# A nanobody against a Pseudomonas prophage integrase

The target was a putative prophage CPS-53 integrase from Pseudomonas, possibly just one domain of it. Its site combined a helical surface with nearby strands and a loop. All structures and outcomes here were computed, and none came from an assay.

Target sequence: MPIDPAPAFRRKLSDAFLRTVSEPGKYADGEVPGLYLQVQASLKPHKPASKYWRMKYRLHGKENVYAIGRYPDIGLKDARELARAARRDVANHTAPPKDETGQTSGSVTQ

Starting nanobody: QVQLVESGGGLVQVGGSLRLSCVVSGSSLSRLPQGWYRQAPGKRREMVADISTGGTITYAGSVKGRFTISRDNAKKTSYLQMNNVKPEDTGVYYCRLKTPFTYWGQGTQVTVSS

Residues are numbered sequentially along each chain, not by an antibody scheme.

Initially, the binder's CDR3 loop set Pro100 and Phe101 against a largely hydrophobic patch around the target's Val90. In CDR1, Arg31 formed a salt bridge with the target's Asp78, while Ser28 and Leu29 met its Ala85. Each round was compared with the parent sequence, the best design up to that point.

## The loops around the site

Round 1 combined glycine 26 to phenylalanine with proline 100 to histidine, which hurt predicted binding. Gly26 in CDR1 had made no steady contact, whereas Pro100 had rested against the target's Tyr57, Tyr66, Ala86 and Val90. The variant could not be placed confidently. A larger, polar ring may have suited that patch poorly, but either replacement could have been responsible.

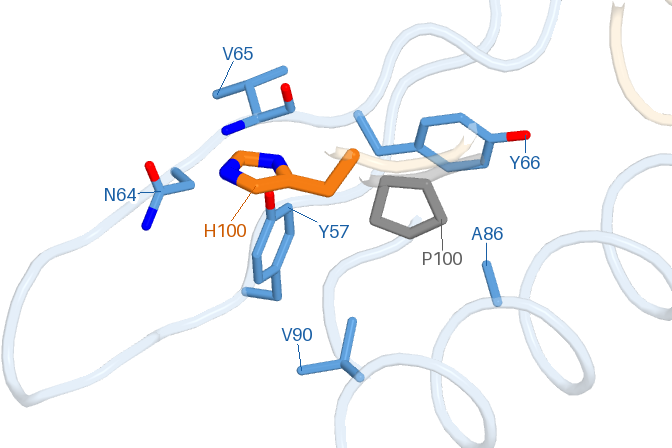
Proline 100 to histidine, overlaid on the parent pose near the target's Tyr57, Tyr66, Ala86 and Val90, with the old side chain gray, the new one orange and target residues blue. Only one of the repeated predictions is pictured each time, with dashes for its possible hydrogen bonds; the text follows the consensus of the predictions, so the two can differ.

In round 2, with threonine 53 to glutamine and lysine 98 to tryptophan, predicted affinity fell. Thr53 in CDR2 had packed against the target's Ile74 and Leu82, and Lys98 in CDR3 had made a backbone hydrogen bond to its Tyr66. Both replacements added bulk, but without a reliable pose the cause remained unclear.

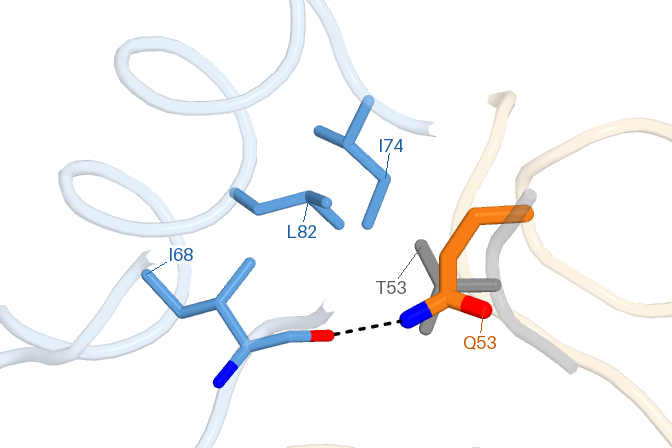
Threonine 53 to glutamine, with the target's Ile68, Ile74 and Leu82.

In simulations for round 3, the serine 30 to lysine variant was predicted to bind far more favorably than the parent sequence. Its own contacts did not explain this, since both side chains merely grazed the target near Leu82. The pose shifted, however: the binder's Leu32 gained the target's Leu82 and Tyr103 gained its His93, while Leu29 left its Ala85. The effect was perhaps indirect. Lys30 was carried forward.

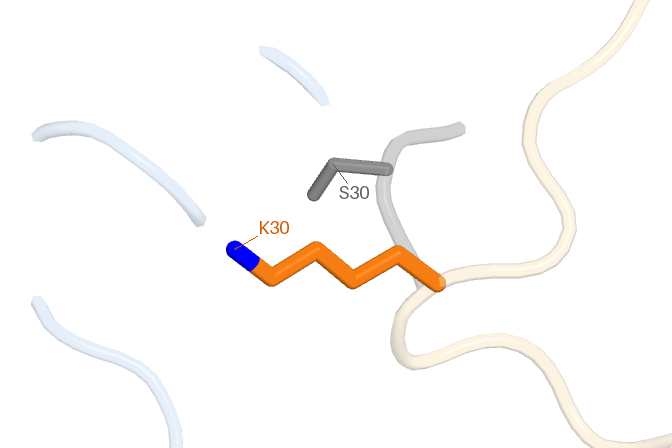
Serine 30 to lysine, with the earlier binder overlaid on the new pose and no target residue near enough to draw.

Round 4 paired arginine 31 to leucine with proline 100 to valine, which helped predicted binding. Leu31 gave up the salt bridge and a contact with the target's Ile74, but still lay against its Asp78 and Leu82. Val100 kept proline's partners and added the target's Asp89. Nonpolar packing apparently sufficed without the charge pair, although neither replacement could be credited alone. Both were kept.

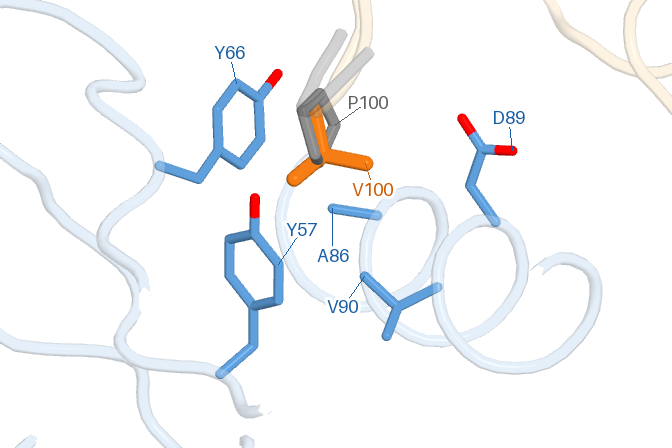
Proline 100 to valine, among the target's Tyr57, Tyr66, Ala86, Asp89 and Val90.

With leucine 31 to serine and threonine 102 to serine in round 5, expected affinity fell sharply. Ser31 no longer held the target's Asp78 or Leu82, and in the shifted pose the binder's Leu32 and Val100 also lost contacts. Position 102 had no steady partner before or after, so the shorter side chain at 31 was the likelier cause.

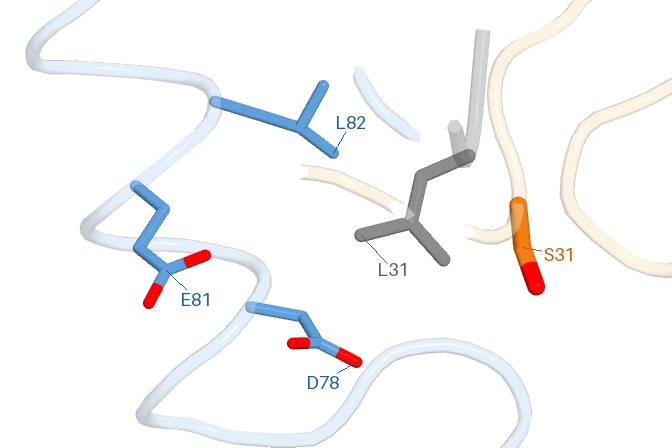
Leucine 31 to serine, beside the target's Asp78, Glu81 and Leu82.

## CDR3 and the target's Asp89

In round 6, the phenylalanine 101 to tryptophan variant was modelled to bind far less favorably. Phe101 had fitted among the target's Leu59, Asp89, Val90 and His93. Tryptophan traded Val90 and His93 for the target's Thr94, Ala95 and Pro96, hydrogen bonding to the Thr94 backbone. Meanwhile the binder's Thr99 and Tyr103 lost their hydrogen bonds to Asp89. The larger ring probably displaced the loop.

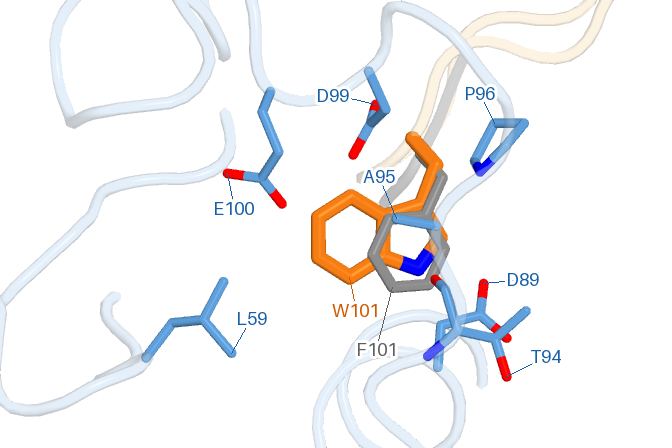
Phenylalanine 101 to tryptophan, with the earlier binder overlaid on the new pose, near the target's Leu59, Asp89, Thr94, Ala95 and Pro96.

Round 7 evaluated threonine 99 to lysine, which badly hurt predicted binding. Lysine exchanged threonine's hydrogen bond to the target's Asp89 for a salt bridge and leaned on its Tyr66. But the binder moved, separating Leu31, Leu32 and Thr53 from the target's Asp78, Leu82 and Ile74, respectively. The charge pair seemed to come at the expense of the other loops.

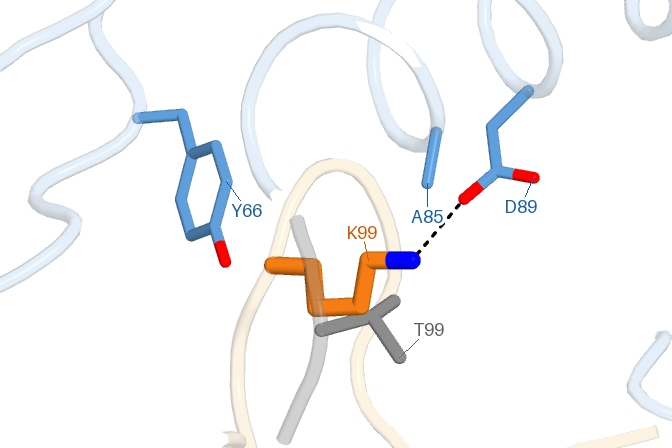
Threonine 99 to lysine, with the target's Tyr66, Ala85 and Asp89.

When round 8 introduced threonine 99 to leucine and tyrosine 103 to arginine, computed affinity dropped steeply. Both original side chains had hydrogen bonded to the target's Asp89. Now Leu99 packed against it and Ala85, while Arg103 and the backbone of binder residues 100 and 101 supplied its polar partners. The same CDR1 and CDR2 contacts disappeared as in round 7, suggesting that engaging Asp89 was not enough if the binder had to move.

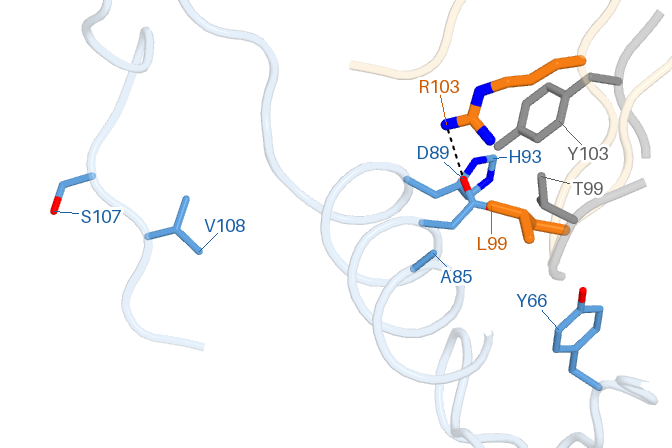
Threonine 99 to leucine and tyrosine 103 to arginine, near the target's Tyr66, Ala85, Asp89 and His93.

## CDR2 and the flanks of CDR3

Round 9's threonine 53 to phenylalanine variant was computed to bind much less favorably. Threonine had rested on the target's Ile74, and the ring extended to its Asp78 and Leu82. Yet the binder's Leu32 lost Leu82 and Val100 lost Asp89. The ring may have crowded surface that CDR1 already covered.

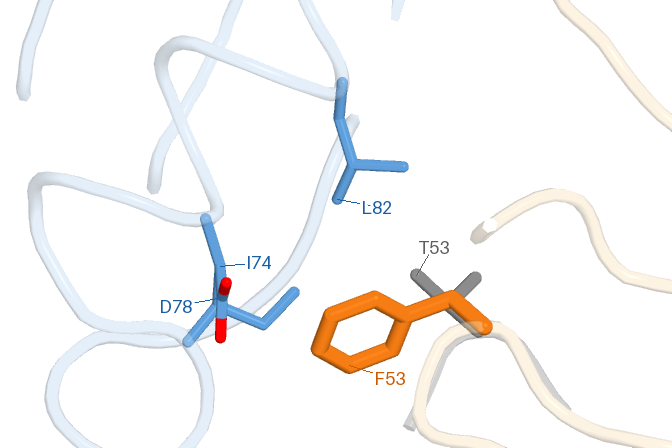
Threonine 53 to phenylalanine, with the earlier binder overlaid on the new pose, beside the target's Ile74, Asp78 and Leu82.

Round 10 tested lysine 98 to histidine, which weakened predicted binding. Lys98 by then only brushed the target's Tyr66, and histidine made no steady contact. The pose shifted, but so small a change in contacts explained little.

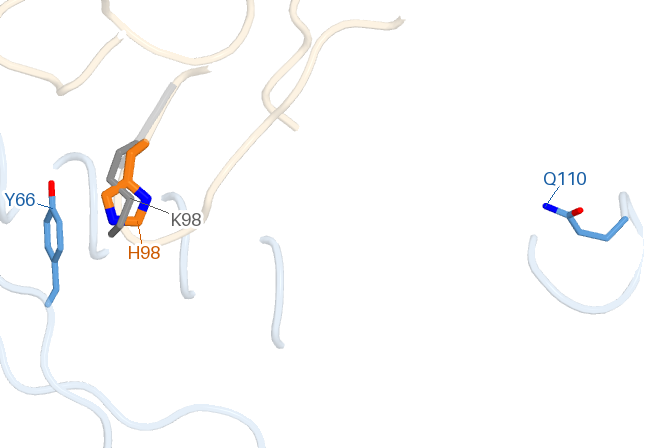
Lysine 98 to histidine, with the target's Tyr66 and Gln110.

With threonine 53 to valine and threonine 102 to glutamine in round 11, expected affinity fell a long way. Val53 added the target's Leu82 to Ile74, and Gln102 skimmed the target's C-terminal tail, where threonine had no steady partner. The binder's Ser28 and Leu29 gained contacts, but Leu32 left Leu82, and Val100 and Tyr103 lost interactions with Asp89. Valine is about threonine's size, so bulk alone could not account for every result at position 53.

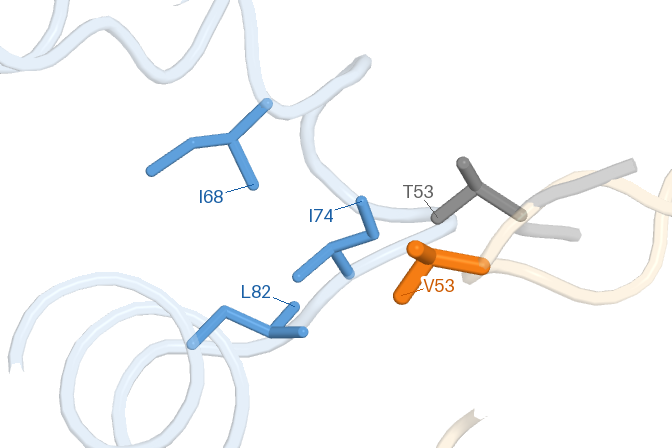
Threonine 53 to valine, with the target's Ile68, Ile74 and Leu82.

In round 12, the tyrosine 103 to asparagine variant was predicted to bind far less favorably. Tyrosine had both packed against and hydrogen bonded to the target's Asp89. Asparagine did neither, and the binder's Val100 also left that residue. Although able to donate a hydrogen bond, asparagine was probably too short.

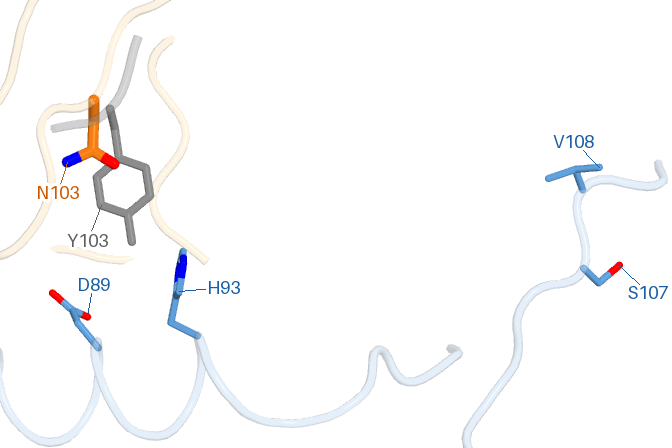
Tyrosine 103 to asparagine, near the target's Asp89 and His93.

## The Val90 and Leu82 patches

Round 13 joined phenylalanine 101 to alanine with threonine 102 to histidine, which greatly hurt computed binding. No dependable pose emerged. Thr102 had lacked steady contacts, so removing the ring that covered the target's Leu59, Val90 and His93 was the more plausible cause.

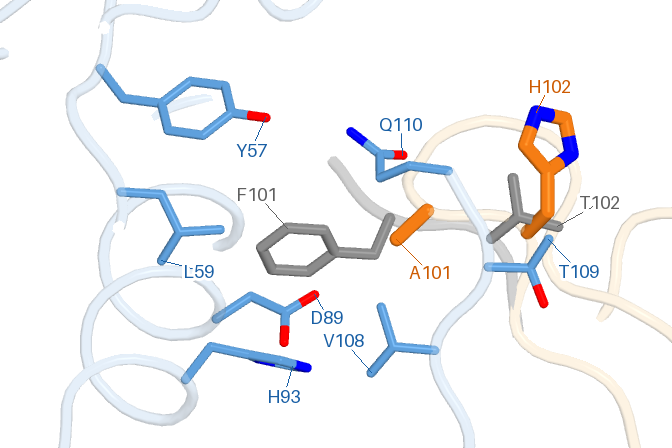
Phenylalanine 101 to alanine and threonine 102 to histidine, overlaid on the parent pose near the target's Leu59, Asp89 and His93.

After phenylalanine 101 to tyrosine and tyrosine 103 to isoleucine in round 14, predicted affinity fell heavily. The binder adopted a different pose in which neither position held the target. An added hydroxyl may have fitted poorly near the target's Leu59 and Val90, and isoleucine could not replace the hydrogen bond to its Asp89. The two effects were not separable.

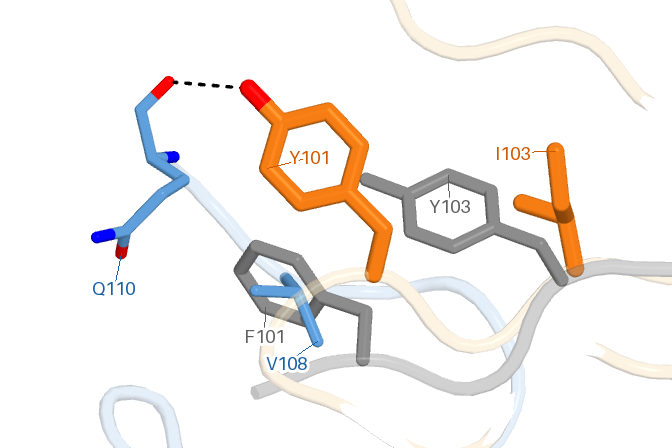
Phenylalanine 101 to tyrosine and tyrosine 103 to isoleucine, with the earlier binder overlaid on the new pose, near the target's Val108 and Gln110.

In round 15, the variant with leucine 31 to phenylalanine and leucine 32 to asparagine was predicted to bind more favorably than the parent sequence. As the pose shifted, Phe31 kept the target's Asp78 and Leu82 and also reached its Ile74. Asn32 gave up leucine's packing on Leu82, only grazing it and Tyr66. The broader ring may have compensated, though it was not tested alone. Both replacements entered the parent sequence.

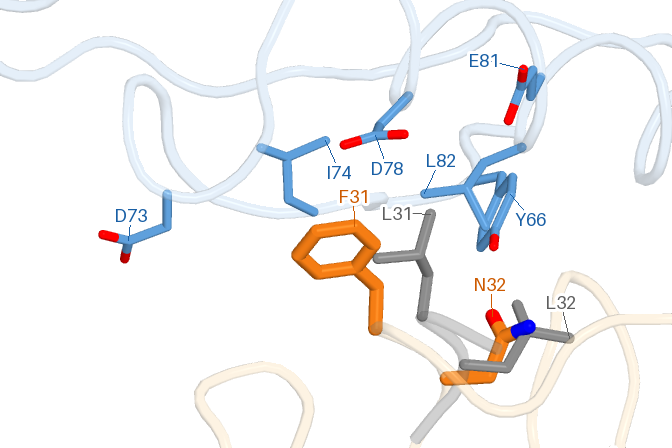
Leucine 31 to phenylalanine and leucine 32 to asparagine, near the target's Tyr66, Ile74, Asp78 and Leu82.

Round 16 combined glutamine 34 to asparagine with threonine 99 to valine, which severely hurt predicted binding. Position 34 in CDR1 made no steady contact in either form. Val99 lay against the target's Asp89 but lacked the hydroxyl to bond with it. The pose shifted, bringing the binder's backbone to Asp89 and its Lys30 into a salt bridge with the target's Asp78. The missing hydroxyl was the likelier cause.

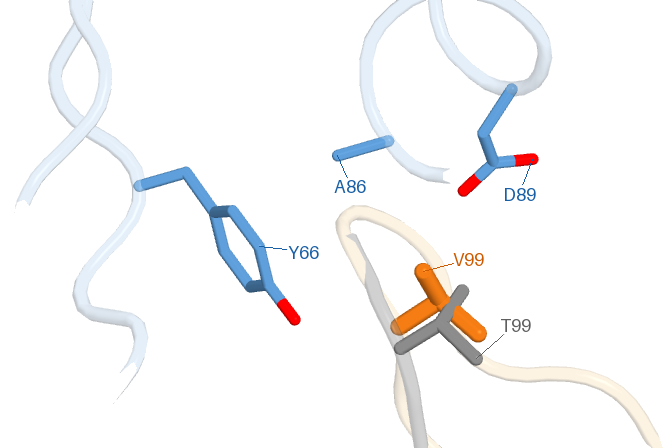
Threonine 99 to valine, with the target's Tyr66, Ala86 and Asp89.

## What the target wants

The best design came from round 15 and carried Lys30, Phe31, Asn32 and Val100. Its interface was modelled confidently, and its predicted binding was far better than the starting nanobody's.

Its sequence: QVQLVESGGGLVQVGGSLRLSCVVSGSSLKFNPQGWYRQAPGKRREMVADISTGGTITYAGSVKGRFTISRDNAKKTSYLQMNNVKPEDTGVYYCRLKTVFTYWGQGTQVTVSS

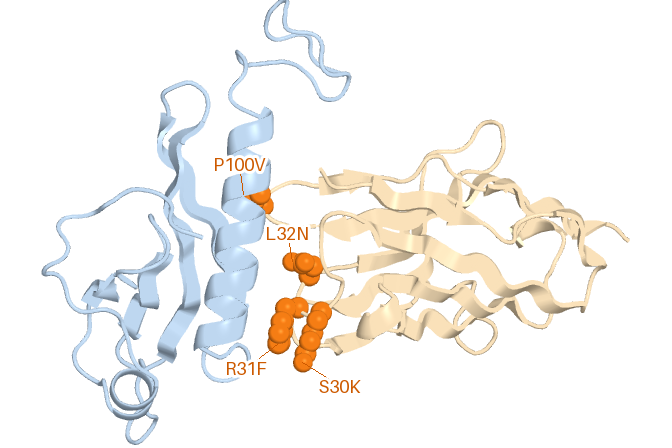
The whole final complex, with the target pale blue, the binder pale orange and side chains that differ from the start as orange spheres.

The predictions favored nonpolar packing on two patches. Binder position 31 suited a large hydrophobic side chain over the target's Ile74, Asp78 and Leu82. Around the target's Val90, they favored compact valine at 100, facing Tyr57, Tyr66 and Ala86, and phenylalanine at 101, facing Leu59 and His93. For the target's Asp89, they favored hydrogen bonds from the hydroxyl-bearing Thr99 and Tyr103. Lys30, Thr53 and Lys98 were also worth keeping, for less evident reasons.

The predictions argued against shrinking position 31, resizing the ring at 101, or exchanging the hydroxyl side chains at 99 and 103 for charged or aliphatic ones, though several of those replacements were tested only in pairs. New salt bridges and extra packing were generally unhelpful when they pulled the binder away from contacts it already had.